Engineer: The binder, a nanobody, covers a mostly helical face of the target, a four helix bundle protein from Labilithrix luteola. That face mixes greasy side chains with positive charge and has loop residues at its edges. These are the two starting sequences, each numbered sequentially along its chain.
Target: MLIKELAPIAEAIGRHDADLARQLRRAMSSVPLNVSEGAAQRGARRNSHYSIALGSAREALSALRTAAAWGYVPEPSADIIDRFDKVTATLYVIAQR
Starting binder: QVQLQESGGGLVQAGGSLRLSCAASGSVSSLDEVTWYRQAPGKQREWVATMFDEDYEFYASSVEGRFTLSRDNAKNTVYLQMNSLKPEDTAVYYCNLPYGSGSYWGQGTQVTVSS

The predicted pose of the binder on its target:
Amino acid sequence: MLIKELAPIAEAIGRHDADLARQLRRAMSSVPLNVSEGAAQRGARRNSHYSIALGSAREALSALRTAAAWGYVPEPSADIIDRFDKVTATLYVIAQR
Amino acid sequence: QVQLQESGGGLVQAGGSLRLSCAASGSVSSLDEVTWYRQAPGKQREWVATMFDEDYEFYASSVEGRFTLSRDNAKNTVYLQMNSLKPEDTAVYYCNLPYGSGSYWGQGTQVTVSS
């Protein structure tokens, strides 16, 4: 699961930048929480929650790439990038239904 | 109209496994989004997991790593594989298929996990 794989990376980031680690953790947690809210809603509120989940996934990837650019952690693996790409592509489609 | 029928519930000891099925019949064009909910006695209905047509799944934190969604499109059926079951998982499990501004619900299947 993507959150489980990112937990130790967030811990490593936190040794250098606690605020960036907090941002990553919050963004990753926000994804499934907004999917659960969207699933319980209808119409525009459903789409709004799915759009928030998409934004949160993009924010998480940006935080991870920022941490790597500062040298706090290695560049994300191709597997992690592929998983983010799949998650964001899926959320993009469902948010526009 | 679409009918949803859950099955596969039962009594199981803690640590055991069950596989629930949600079979869709009638005028089913696609299973674009299928959600499992559960409801324990005296509690509010709780989100468990959602599967999208792109075969991506999201899980509640309480079940993540233990429950897995899958589907069989030939049978218009979504499965919820439940492993490492706990007494807290005891509930009636419902599947849900959104439709326009409403949704279809199944009748539910009882899962009872004994300690």
What holds them together at the outset?

Analyst: Everything said here about structure and binding is inferred by computation; none of it has been measured. In the starting model, binder Phe52 packs on target Val35, Tyr50, Thr90 and Ile94, and binder Phe58 packs on target Val31 and Val35. Binder Glu33 forms a salt bridge with target Arg46 and a hydrogen bond to target Tyr50. From the framework, Tyr37 hydrogen-bonds to the backbone of target Ala39, and Trp47 packs on target Ser36.

Engineer: The first candidate carries F52Y in CDR2 and P98I in CDR3. Phe52 has the contacts just listed, and Pro98 packs on target Arg46. Does either position have room for change?

Analyst: Together, the two mutations are predicted to weaken binding, so the starting design remains the current lead. The model gives no trustworthy placement for Tyr52 or Ile98. One possible reason is that tyrosine brings a polar hydroxyl into a largely greasy contact.

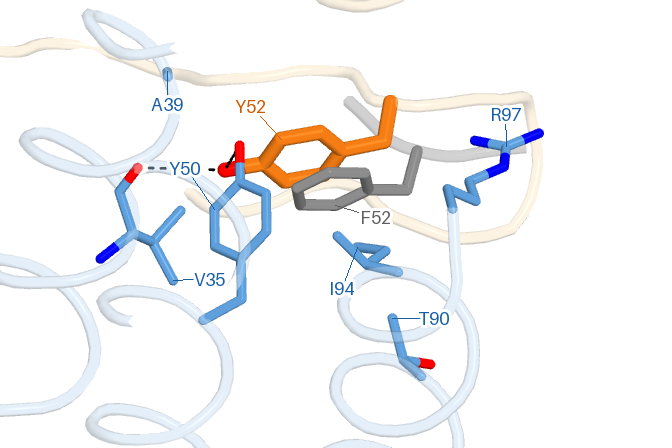
Close-up of F52Y near target Val35, Ala39, Tyr50, Thr90, Ile94 and Arg97, with the old side chain gray, the new one orange and the target's residues blue. Throughout, dashed lines are the polar contacts of just the one model drawn; the text counts only contacts that most of the models share.

Engineer: Next come D53E in CDR2 and P98K in CDR3. Asp53 only grazes target Arg97, while Pro98 rests against target Arg46.

Analyst: Predicted binding is stronger, and this candidate becomes the current lead. Lys98 now hydrogen-bonds through its side chain to the backbone of target Ala39, whereas Glu53 still makes only slight contact with Arg97. Lysine probably helps by offering a long polar side chain where proline had none, though D53E was changed at the same time.

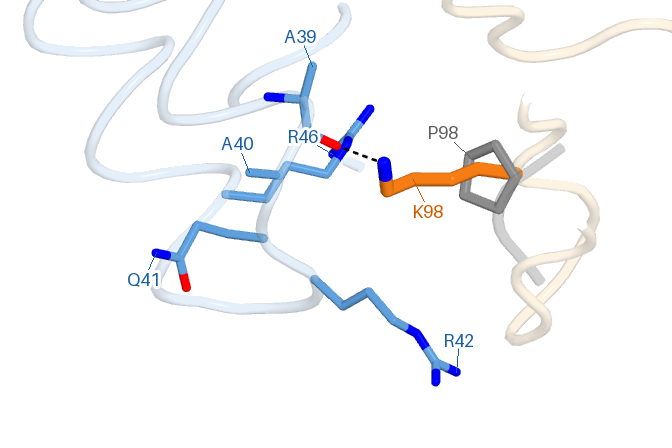
Close-up of P98K near target Ala39, Ala40, Gln41, Arg42 and Arg46.

Engineer: Now E33L and Y56V. In the lead, Glu33 bonds to target Arg46 and Tyr50 and also packs on that tyrosine. Tyr56 lies against target Lys86 and Thr90.

Analyst: This pair is strongly disfavored by the calculation, and the lead is unchanged. No reliable new contacts can be read. Leucine has no charge to pair with Arg46, which may explain much of the loss, but the pair leaves the share of Y56V unknown.

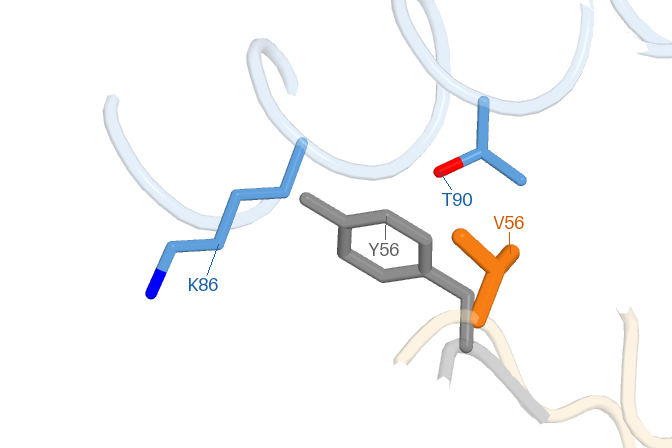
Close-up of Y56V near target Lys86 and Thr90, with the variant laid onto the earlier design's pose.

Engineer: What if position 33 keeps its negative charge? This candidate has E33D, plus Y56D at the position facing Lys86 and Thr90.

Analyst: Predicted binding is again much weaker, and the lead stands. Neither aspartate is placed with confidence. Aspartate is shorter than glutamate, so it may not serve Arg46 and Tyr50 equally well; Y56D could be just as responsible.

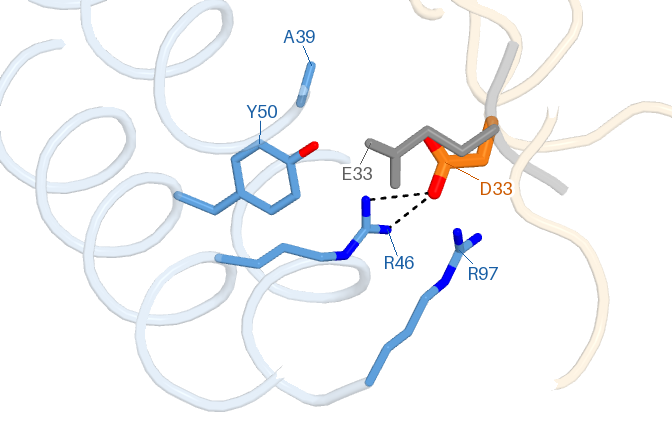
Close-up of E33D near target Ala39, Arg46, Tyr50 and Arg97.

Engineer: F52H and Y56S change two neighboring aromatic contacts. Phe52 packs on target Val35, Tyr50 and Ile94, and Tyr56 on Lys86 and Thr90.

Analyst: The candidate is predicted to bind worse, so it is not carried forward. Its new contacts are too uncertain to describe. Both replacements are more polar than phenylalanine, which likely suits this greasy patch poorly.

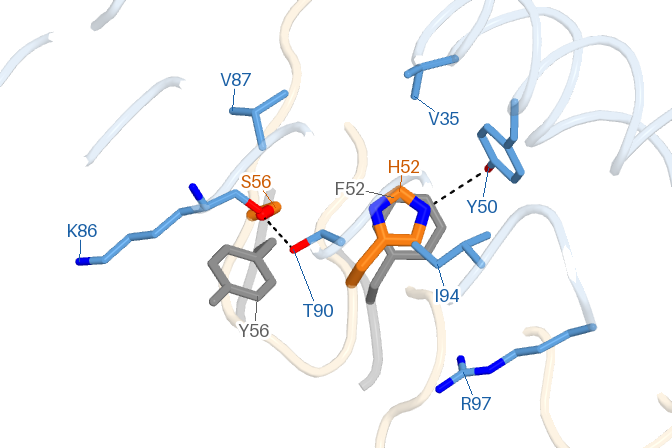
Close-up of F52H and Y56S near target Val35, Tyr50, Lys86, Val87, Thr90, Ile94 and Arg97.

Engineer: Consider Y56Q with G102N. Tyr56 has the same two target neighbors, and Gly102 in CDR3 lightly brushes target Arg42.

Analyst: Binding is predicted to weaken by a wide margin, and the current lead holds. The model does not settle on a pose for either new residue. Glutamine lacks tyrosine's aromatic surface, a plausible cost, but the larger side chain at 102 may matter too.

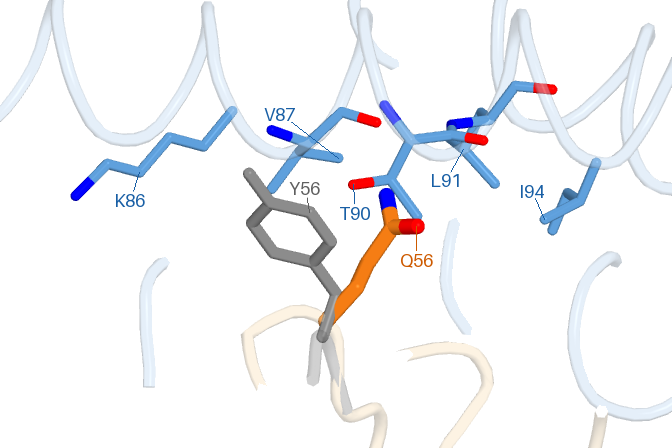
Close-up of Y56Q near target Lys86, Val87, Thr90, Leu91 and Ile94, with the variant laid onto the earlier design's pose.

Engineer: The next candidate combines T35N in CDR1 with F58H in CDR2. Thr35 has slight contact with target Ala39; Phe58 packs on target Val31, Val35, Val87 and Leu91.

Analyst: The calculation disfavors it heavily, so the lead does not change. The new contacts cannot be trusted. Histidine is more polar than phenylalanine, a likely poor match for four greasy neighbors, though T35N is not separated from it.

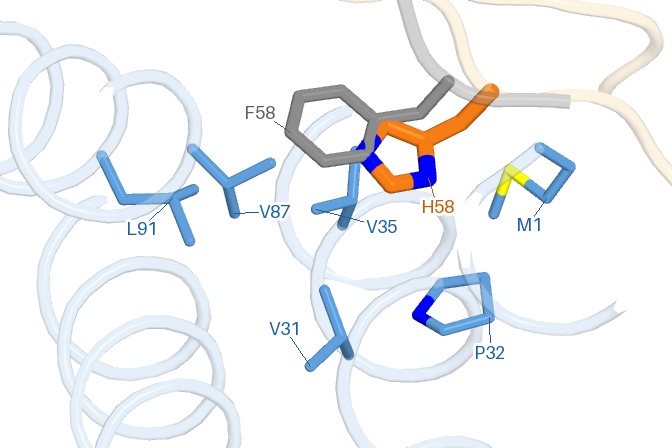
Close-up of F58H near target Met1, Val31, Pro32, Val35, Val87 and Leu91.

Engineer: Three mutations this time: T35I, Y56E and S103F. Thr35 sits by target Ala39, Tyr56 by Lys86 and Thr90, and Ser103 lightly meets target Arg42. Could a negative charge at 56 pair with Lys86?

Analyst: That pairing is chemically reasonable, yet the candidate is predicted to bind far worse and is set aside. No dependable pose shows whether it forms. With three changes at once, the contacts do not identify the cause.

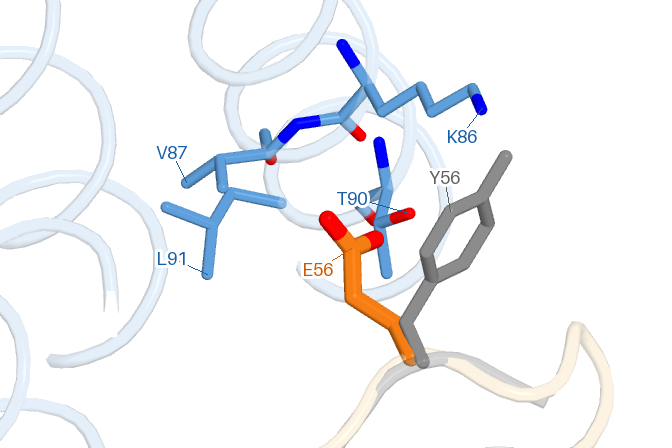
Close-up of Y56E near target Lys86, Val87, Thr90 and Leu91, with the variant laid onto the earlier design's pose.

Engineer: Y59I and S101R come next. Tyr59 packs on target Met1, and the backbone of Ser101 hydrogen-bonds to target Arg42.

Analyst: Predicted binding is essentially unchanged, and the existing lead is kept. Ile59 has no steady contact with the target, while Arg101 retains the hydrogen bond to Arg42. Because that bond comes from the binder's backbone, it may depend little on the side chain.

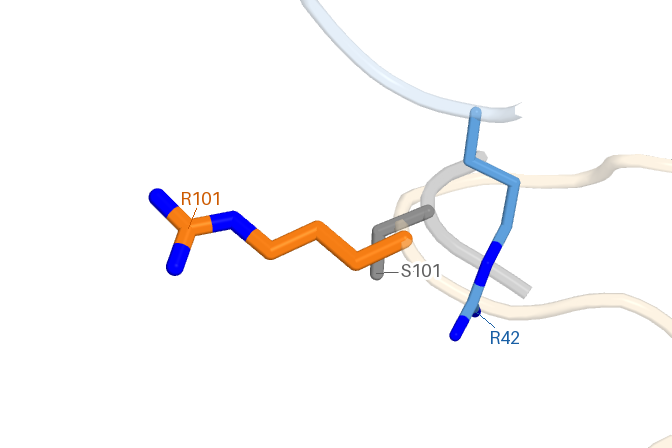
Close-up of S101R near target Arg42.

Engineer: This candidate trims two CDR2 side chains, with F52L and E54D. Phe52 packs on target Val35, Tyr50 and Ile94; Glu54 forms a salt bridge with target Arg97.

Analyst: Predicted binding is much weaker, leaving the lead in place. Where the new side chains go is unclear. Leucine stays greasy but lacks phenylalanine's aromatic ring, which may be what the patch misses; the shorter acid at 54 could also contribute.

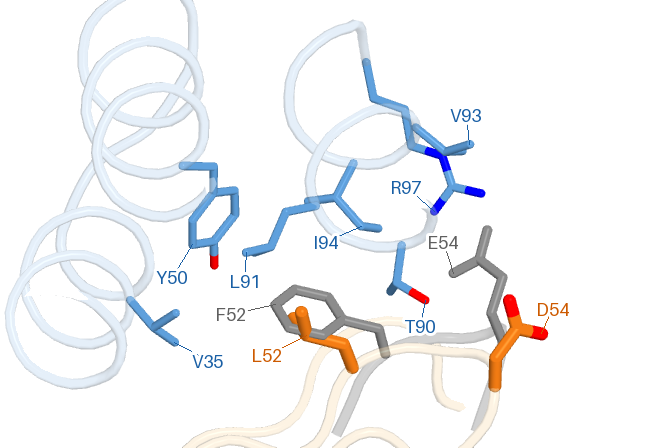
Close-up of F52L and E54D near target Val35, Tyr50, Thr90, Leu91, Val93, Ile94 and Arg97.

Engineer: E33L returns, now with E54V and S103Q. Glu33 bridges to target Arg46, Glu54 bridges to target Arg97, and Ser103 has slight contact with Arg42.

Analyst: The combination is predicted to weaken binding greatly, and the lead remains as it was. The model offers no firm replacement contacts. Two negative charges facing target arginines are gone, a likely reason for the drop, although their separate shares are unknown.

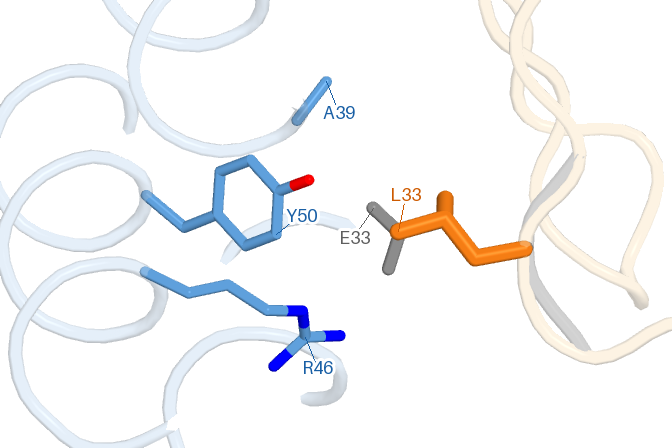
Close-up of E33L near target Ala39, Arg46 and Tyr50, with the variant laid onto the earlier design's pose.

Engineer: Y56V also returns, this time with S101G. Tyr56 packs on target Lys86 and Thr90, and Ser101 supplies its backbone hydrogen bond to Arg42.

Analyst: Here the calculation strongly favors the candidate, which becomes the current lead. Val56 packs on Lys86, Val87 and Thr90. Gly101 only skims Arg42, and Trp47 loses its packing on target Pro32. A compact greasy side chain may suit position 56, but S101G shares any credit.

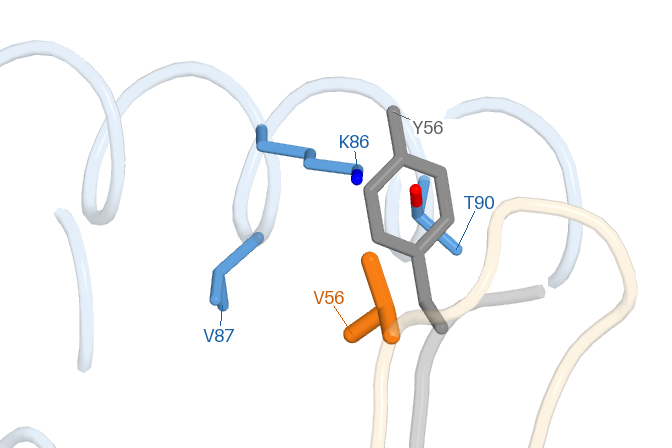
Close-up of Y56V near target Lys86, Val87 and Thr90.

Engineer: On that new lead, D32E and G102L change two residues at the edge. Asp32 barely reaches target Arg97, and Gly102 has only a light touch on Arg42.

Analyst: No real change in binding is predicted, so neither mutation is adopted. Glu32 and Leu102 meet the same arginines just as lightly. Contacts this marginal probably carry little weight.

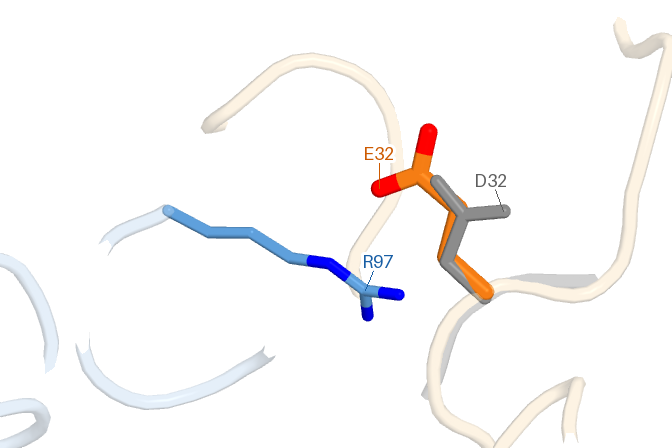
Close-up of D32E near target Arg97.

Engineer: V56T and F58N make two greasy positions polar. Val56 packs on target Lys86, Val87 and Thr90; Phe58 packs on target Val31, Pro32, Val35 and Val87.

Analyst: The pair is predicted to bind far worse, and the lead survives. The model cannot place either residue reliably. Lost greasy surface is the likely problem, most obviously where asparagine replaces phenylalanine.

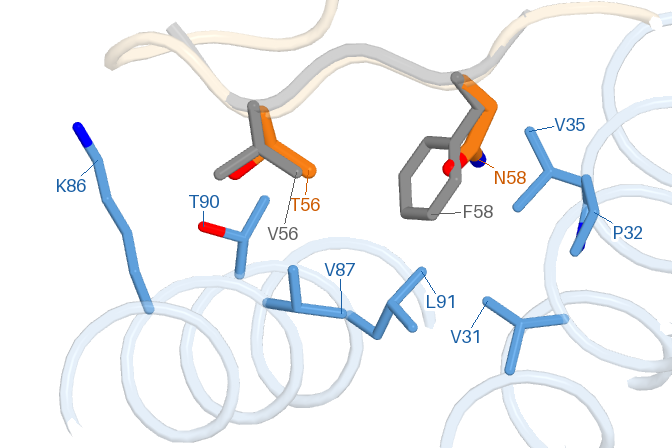
Close-up of F58N and V56T near target Val31, Pro32, Val35, Lys86, Val87, Thr90 and Leu91, with the variant laid onto the earlier design's pose.

Engineer: Then E33L, F52L and G101S. Glu33 holds target Arg46 and Tyr50, Phe52 packs on Val35, Tyr50, Thr90 and Ile94, and Gly101 grazes Arg42.

Analyst: Predicted binding falls sharply; the lead is retained. No new contacts can be stated with confidence. Losing both a charge and an aromatic ring is a sufficient explanation, though not a proven one, and G101S cannot be judged separately.

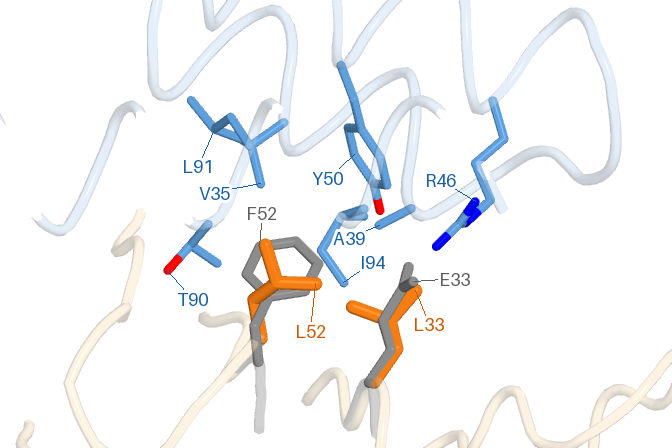
Close-up of F52L and E33L near target Val35, Ala39, Arg46, Tyr50, Thr90, Leu91 and Ile94, with the variant laid onto the earlier design's pose.

Engineer: E53Q and S103H are next. In the current lead, Glu53 forms a salt bridge with target Arg97, and Ser103 packs on target Arg42.

Analyst: The candidate is disfavored by the calculation and goes no further. His103 does gain a hydrogen bond to the backbone of target Gln41 while still packing on Arg42, and Thr50 now packs on Val35. Gln53, however, only lightly touches Thr90, Val93 and Arg97. Being neutral, it cannot replace the lost salt bridge, which may outweigh the gains.

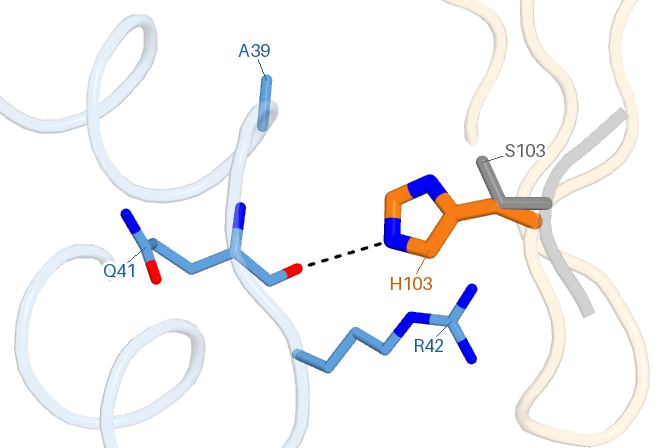
Close-up of S103H near target Ala39, Gln41 and Arg42.

Engineer: E53D keeps the charge but shortens the side chain, and F58Y keeps the ring but adds a hydroxyl. Glu53 bridges to target Arg97; Phe58 packs on Val31, Pro32, Val35 and Val87.

Analyst: Even these conservative changes are together predicted to weaken binding greatly, so the lead persists. The new contacts remain unresolved. A polar hydroxyl among greasy neighbors is one plausible cost, but the shorter acid is another.

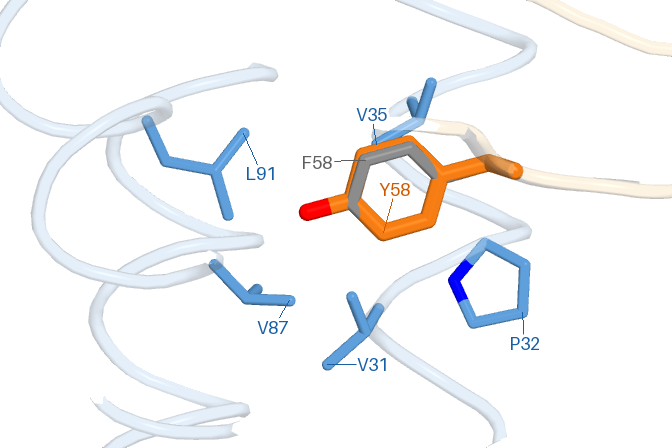
Close-up of F58Y near target Val31, Pro32, Val35, Val87 and Leu91, with the variant laid onto the earlier design's pose.

Engineer: What about moving the bulk, with F52V and E53W? Phe52 packs on target Val35, Tyr50, Thr90 and Ile94, and Glu53 has its salt bridge with Arg97.

Analyst: Binding is predicted to be far weaker, and the lead is not displaced. Val52 reaches only Thr90. Trp53 packs on Thr90, Val93 and Ile94, and Thr50 packs on Val35. The added tryptophan surface apparently does not compensate for the smaller residue at 52 and the missing charge at 53.

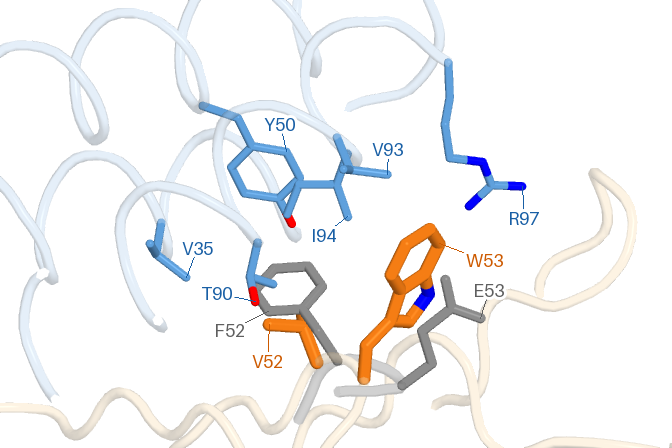
Close-up of F52V and E53W near target Val35, Tyr50, Thr90, Val93, Ile94 and Arg97.

Engineer: Now E57D, Y59Q and S103E. Glu57 has no steady target contact, Tyr59 barely meets target Pro32, and Ser103 packs on target Arg42.

Analyst: Predicted binding is stronger, and this candidate takes over as the current lead. Glu103 keeps the packing on Arg42 and adds a salt bridge to it. Lys98 gains a hydrogen bond to the backbone of Gln41, while Glu53 loses its salt bridge with Arg97. Asp57 and Gln59 contact the target no more than their predecessors did. Opposite charge at 103 is the likeliest benefit, but the three mutations are not separated.

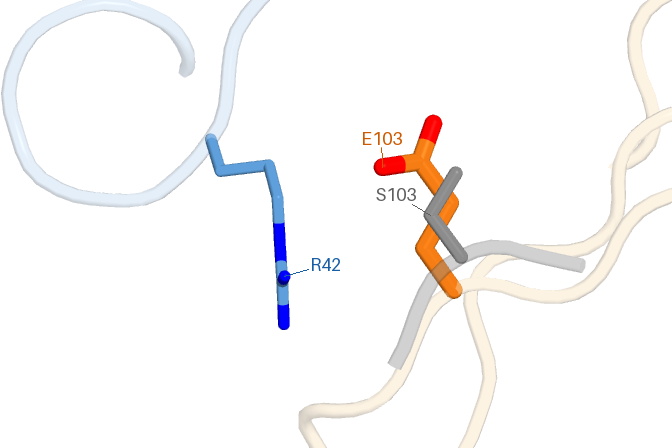
Close-up of S103E near target Arg42.

Engineer: That lead is the best design overall, predicted to bind far better than the start.
Final binder: QVQLQESGGGLVQAGGSLRLSCAASGSVSSLDEVTWYRQAPGKQREWVATMFEEDVDFQASSVEGRFTLSRDNAKNTVYLQMNSLKPEDTAVYYCNLKYGGGEYWGQGTQVTVSS

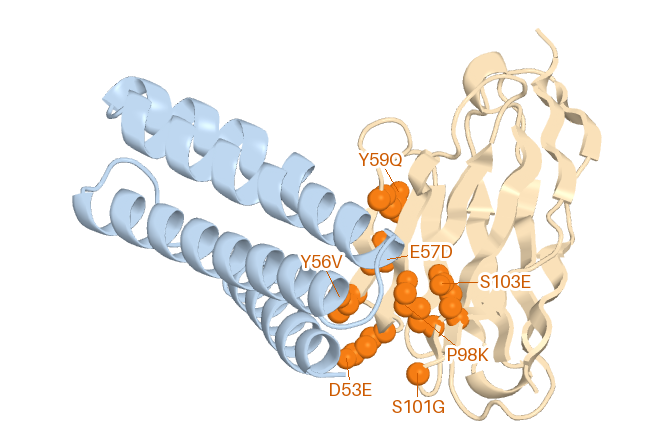
The whole final complex, with the target pale blue, the binder pale orange, and the side chains that differ from the start shown as orange spheres.

Engineer: What does this target want from a binder?

Analyst: The predictions favor a greasy center ringed by well-placed charge. Phenylalanine is the choice at 52 and 58, against target Val35 and its neighbors. Tyrosine and histidine at both positions, leucine and valine at 52, and asparagine at 58 all came with weaker predicted binding, though always alongside other mutations.

Glutamate at 33 should stay, facing target Arg46 and Tyr50; leucine and aspartate there appeared only in much weaker candidates. At 56, beside Lys86 and Thr90, valine is favored in the final setting, while polar or charged replacements are best avoided. Valine also appeared in a poor candidate, but with E33L.

At the edge, lysine at 98 can reach the backbone of Ala39 and Gln41, and glutamate at 103 can pair with Arg42. Both came in with other changes, so their individual value is still an inference. Glutamate is also the safest choice at 53, even though its final contact is with Thr90 rather than Arg97. Asp55, never varied, forms a salt bridge with Lys86 and is worth keeping.

Positions 32 and 59 look more forgiving. Glycine at 101 belongs to the best design, but its own effect is unresolved, as are those of changes at 35, 54 and 102. The main things to avoid are polar groups in the greasy center and the loss of negative charge facing the target's arginines.